# Varying a nanobody against a bacterial restriction endonuclease

The surface this nanobody covers on its target, a bacterial restriction endonuclease, includes a glutamate-rich helix near the N terminus, a short stretch of arginines and glutamines, and a C-terminal tail that mixes acidic and hydrophobic residues.

Target sequence: MPSALEYEQQILTYDWEQLLTLWEAVESRDTPDWDAGKAFEYLVLRAFQLDQADVVYPYGVRVSGAEIEQIDGILYTEGLACLVECKDWSDGVSIEPIAKMRNQLMRRHASTIGIVFSQGGFTVPAIILARYVAPQMILLWNGDEVGYALRQRQMRSSLRAKYRFCIEQGDPLFDIRPREEREVL

Starting nanobody: QVQLVESGGGLVQAGGSLRLSCAASRRIPGLDAMAWFRQAPGKEREFVAKIKWGNGRTTYGDSVKGRFTISRDNAEYLVYLQMDSLKPEDTAVYYCAAKVFVKVGTKYEPKIYWGQGTQVTVSS

Nothing here is measured in a lab: all structures and outcomes are computed predictions. Residues are numbered sequentially along each chain, not by an antibody scheme. Each design makes one replacement in the parent, the best nanobody so far.

## F101→D

In the F101→D variant, the predicted interaction with the target is greatly weakened. The parent's F101, in the CDR3 loop, rests against target R151 and E181. Aspartate removes the ring and could bring a negative charge near E181, but the complex is too uncertain to assign new contacts.

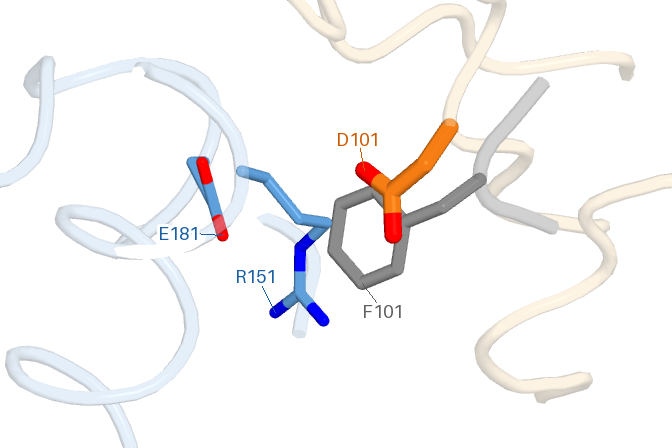
F101→D beside target R151 and E181, with the old side chain gray, the new one orange and target residues blue. Dashes in these pictures mark polar contacts in a single prediction; only those that persist from model to model count as bonds in the text.

## F101→S

For predicted binding, F101→S is very harmful, and again no reliable pose emerges. Serine is uncharged, so repulsion alone cannot account for both results. Both side chains may be too short to fill the space against target R151 and E181.

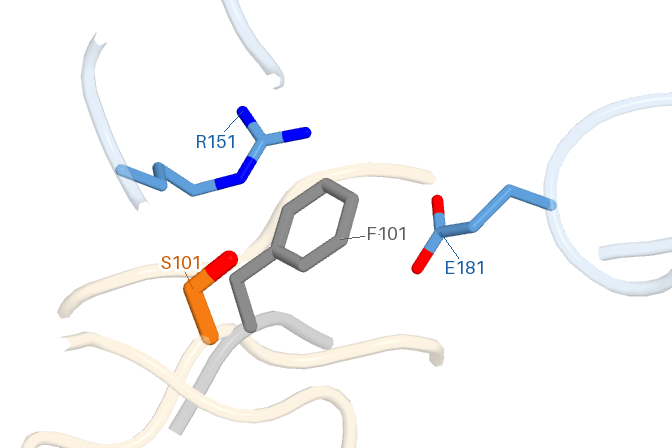
F101→S with target R151 and E181.

## Y108→E

The prediction for Y108→E is strongly affinity-reducing. In the parent, this CDR3 tyrosine hydrogen-bonds to target E17 and packs against E17, L20 and R151, while its backbone bonds to R151 and Q152. The variant cannot be placed confidently, plausibly because glutamate gives up the ring and sets an acid against E17.

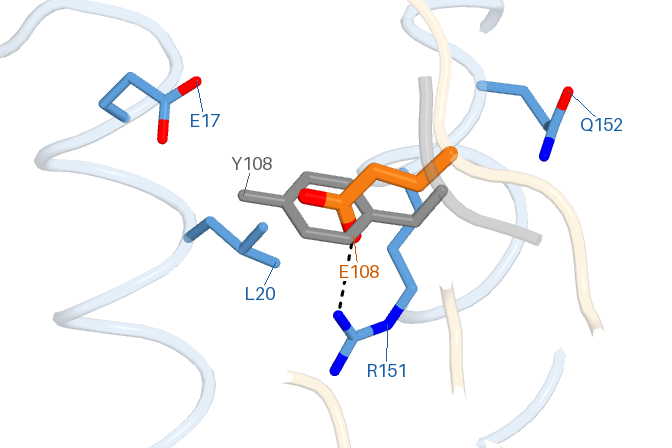
Y108→E with target E17, L20, R151 and Q152.

## K107→S

Predicted binding for K107→S seems level with the parent's. Serine at this CDR3 position touches target Q152 as lysine does, suggesting that neither length nor charge is needed. Framework F37 loses contact with target V184 at no evident cost. The starting nanobody remains the parent.

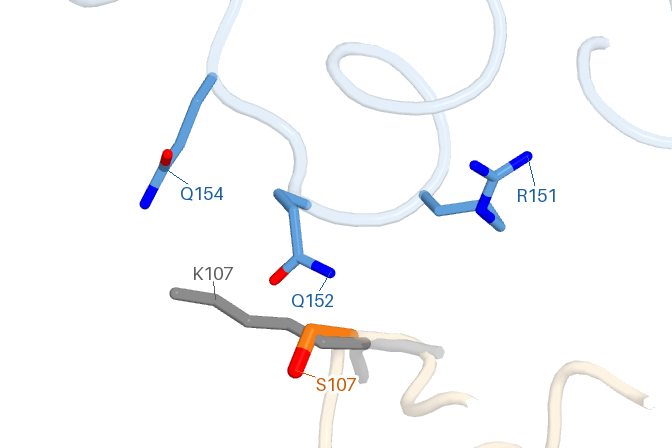
K107→S with target R151, Q152 and Q154.

## K103→F

With K103→F, modelled binding drops sharply. The parent's CDR3 lysine forms a salt bridge with target E17, which phenylalanine cannot do. Losing that charge pair is a likely cause, although without a dependable pose the ring's bulk cannot be ruled out.

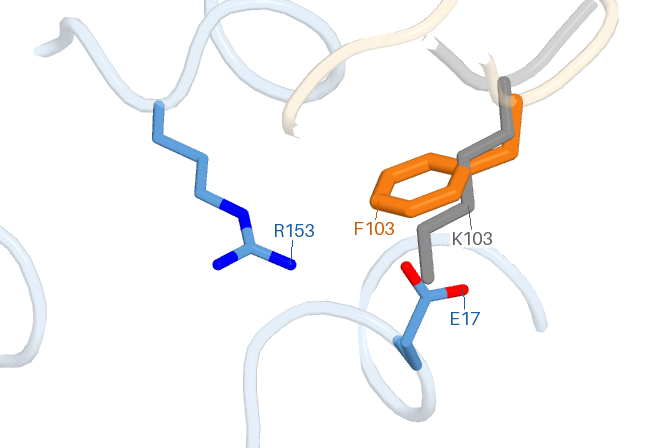
K103→F with target E17 and R153.

## G54→N

The G54→N variant is predicted to bind more strongly than the parent. Glycine in CDR2 only grazes target E27 and S28, whereas asparagine lies against E27 and hydrogen-bonds to it. Its amide is a suitable donor for the carboxylate, which probably explains the gain. This design becomes the parent.

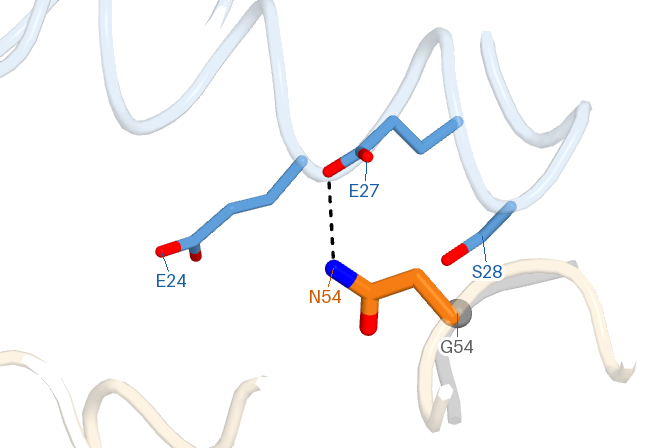
G54→N with target E24, E27 and S28.

## Y108→D

In the Y108→D variant, the modelled interaction is much weakened. Aspartate retains the backbone bonds to target R151 and Q152 and still touches R151, but loses tyrosine's contacts with E17 and L20.

The interface also shifts. Binder F47, F101 and T106 lose packing, and binder D32 comes close to the like-charged target E27. New contacts from binder K50 to target L185 and from K52 to E27 evidently do not compensate.

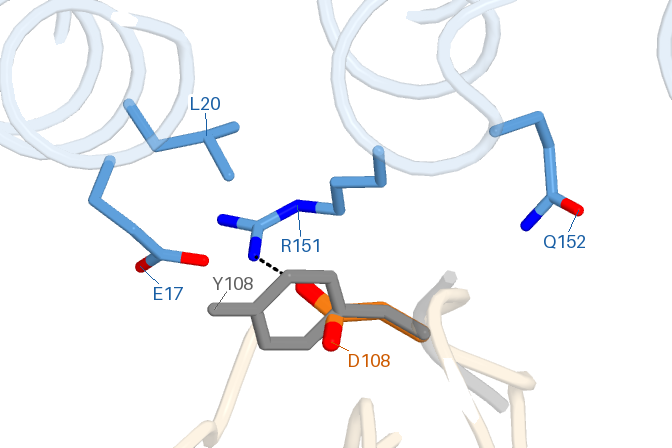
Y108→D with target E17, L20, R151 and Q152.

## T106→N

For predicted binding, T106→N is inconsequential. Both residues at this CDR3 position lie against target R153 and hydrogen-bond to it through their own backbone, so the bond needs no particular side chain. The parent keeps threonine.

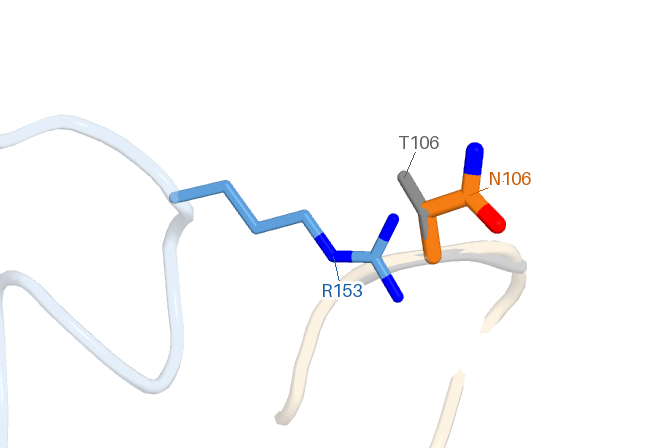
T106→N with target R153.

## F101→Y

F101→Y is computed to be affinity-neutral. Tyrosine preserves the ring's packing against target R151 and E181 and adds hydrogen bonds to both, while binder K99 gains a salt bridge with E181. Such polar contacts may only repay the cost of displacing water. Phenylalanine stays.

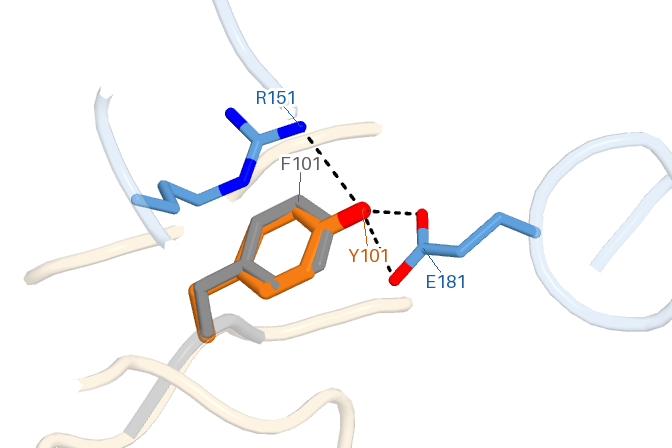
F101→Y with target R151 and E181.

## F101→Q

Expected binding for F101→Q is about equal to the parent's, so this design is also set aside. Glutamine keeps the packing on target R151 but not on E181, which forms a salt bridge with binder K99. At the target's tail, binder K50 gains L185 and F47 loses V184. A ring is apparently not essential at 101.

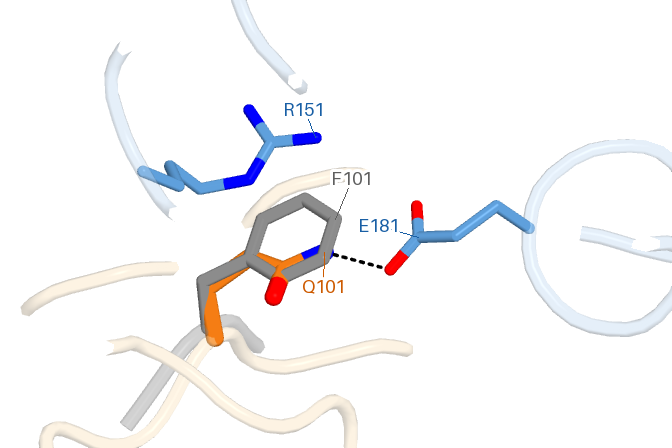
F101→Q with target R151 and E181.

## R57→K

With R57→K, modelled binding holds steady. In the current parent, this CDR2 arginine only brushes target Q119 and G120, while lysine hydrogen-bonds to the backbone of S90. Arginine makes that same bond in the starting design, so the two basic residues look interchangeable. Arginine is retained.

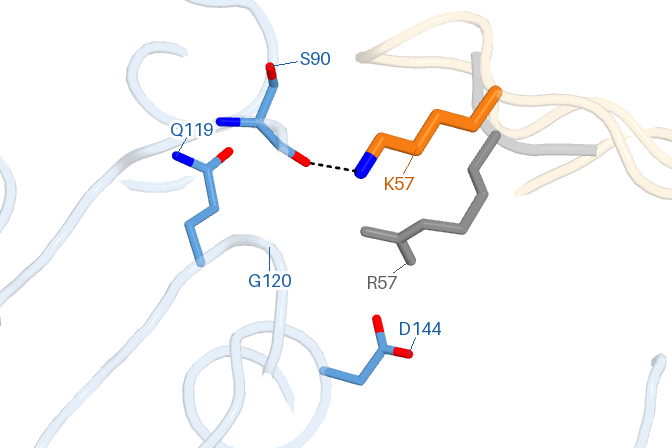
R57→K with target S90, Q119, G120 and D144.

## T106→I

The T106→I variant's predicted binding is on par with the parent's. Isoleucine keeps threonine's backbone bond and packing with target R153, suggesting that the hydroxyl is dispensable and extra hydrophobic surface earns nothing. The parent is unchanged.

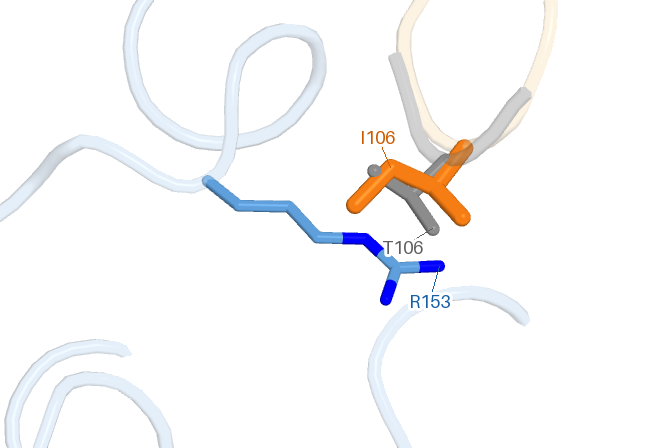
T106→I with target R153.

## Y108→Q

In the Y108→Q variant, the computed interaction is severely weakened. As with aspartate, the backbone bonds and R151 packing survive, but the contacts with target E17 and L20 disappear. Binder F37, F47 and F101 lose packing and D32 approaches target E27, although K50 and K99 gain contacts with the tail.

Glutamine is neutral, so the common problem at 108 is probably the loss of tyrosine's ring and hydroxyl, more than any added charge.

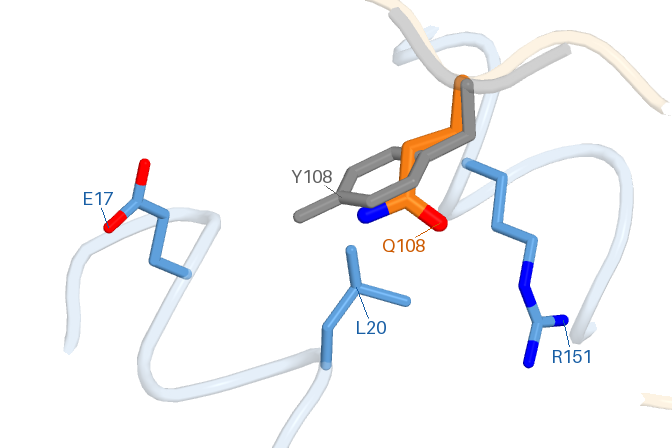
Y108→Q with target E17, L20 and R151.

## F101→M

For modelled binding, F101→M is highly detrimental. Like glutamine, methionine keeps target R151, gives up E181 and leaves binder K99 salt-bridged to E181. Here, though, binder Y108 also loses its packing on target E17. That may matter, but the contacts do not clearly explain why these similarly sized residues fare so differently.

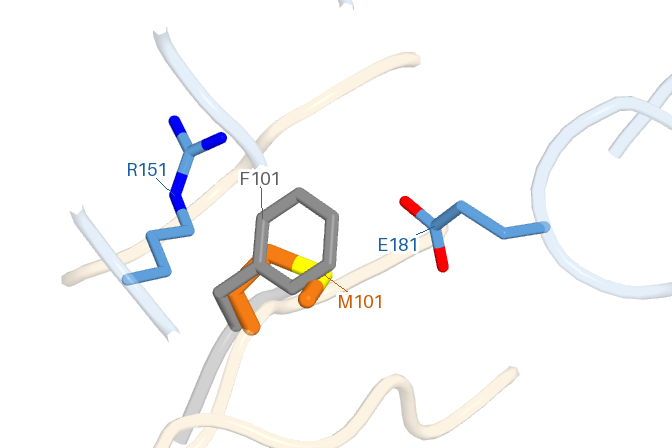
F101→M with target R151 and E181.

## I112→R

The prediction for I112→R is affinity-enhancing. Isoleucine, late in CDR3, simply packs against target L185. Arginine keeps that contact and adds a salt bridge with E180 and hydrogen bonds to the backbone of E180 and L185. Its hydrocarbon stem and charged tip appear to suit a tail that is both greasy and acidic. This design, which also carries N54, becomes the parent.

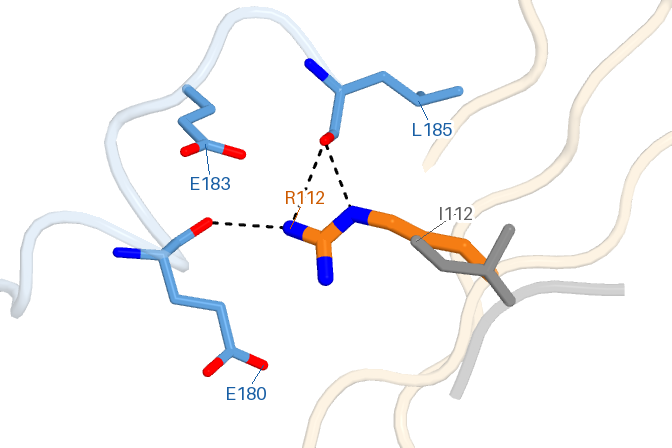
I112→R with target E180, E183 and L185.

## G30→R

Predicted binding for G30→R is higher than the parent's. Glycine in CDR1 has no lasting contact with the target. Arginine reaches the N-terminal helix, forming salt bridges with E17 and E24, hydrogen-bonding to T21 and packing against L20 and E24. The gain probably comes from bringing positive charge to this acidic face. R30 joins N54 and R112 in the parent.

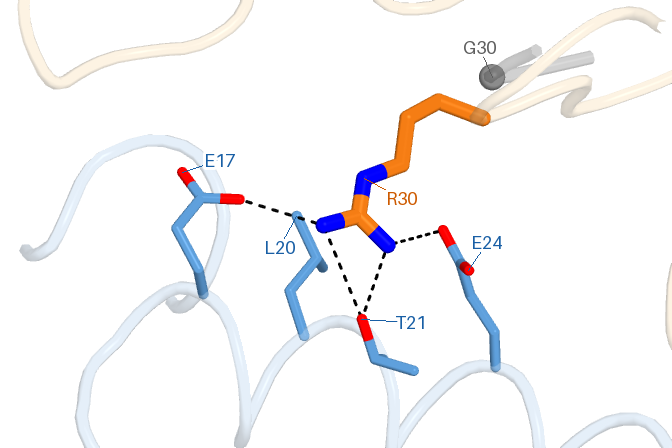
G30→R with target E17, L20, T21 and E24.

## T106→D

With T106→D, modelled binding stays about the same. Aspartate keeps the backbone bond and packing with target R153 but forms no salt bridge, despite their opposite charges. Binder F37 loses contact with target V184 without apparent effect. Threonine stays.

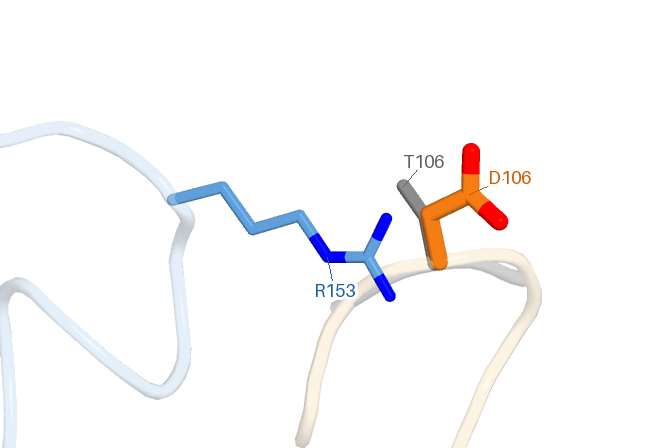
T106→D with target R153.

## The resulting nanobody

The best design combines G30→R, G54→N and I112→R and is predicted to bind far better than the starting nanobody.

Final sequence: QVQLVESGGGLVQAGGSLRLSCAASRRIPRLDAMAWFRQAPGKEREFVAKIKWNNGRTTYGDSVKGRFTISRDNAEYLVYLQMDSLKPEDTAVYYCAAKVFVKVGTKYEPKRYWGQGTQVTVSS

Its interface is modelled with confidence. In this structure R112 pairs with target E183 instead of E180, so its exact acidic partner is uncertain.

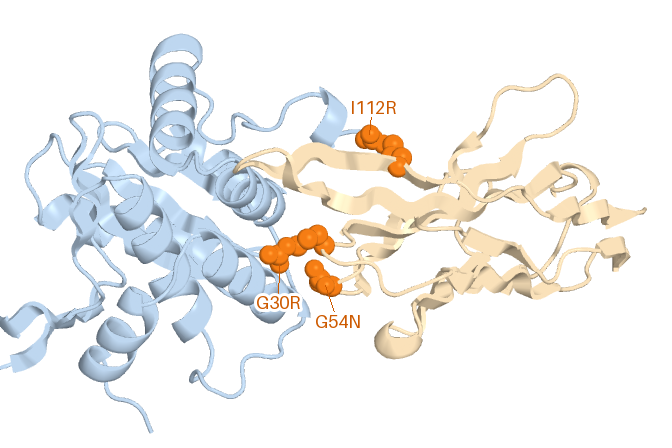
The whole final complex, with the target pale blue, the binder pale orange and side chains that differ from the start as orange spheres.

## What this target wants from a binder

The predictions favor positive charges and hydrogen-bond donors facing the target's acidic patches: binder R30 and K103 at E17, with R30 also reaching E24, N54 at E27, and R112 at the tail. They also favor tyrosine at binder position 108, spanning target E17, L20 and R151. At 101, phenylalanine, tyrosine and glutamine serve about equally.

Binder F37 and F47 cover the tail's hydrophobic end, and K52 pairs with target D144, though none of them is tested by replacement. Position 106 accepts varied side chains, 107 accepts serine and 57 accepts lysine, all without predicted gain.

The changes to avoid, according to the predictions, are glutamate, aspartate or glutamine at 108, phenylalanine at 103, and aspartate, serine or methionine at 101. The computed gains come from reaching acidic surface with new polar contacts while leaving these CDR3 anchors in place.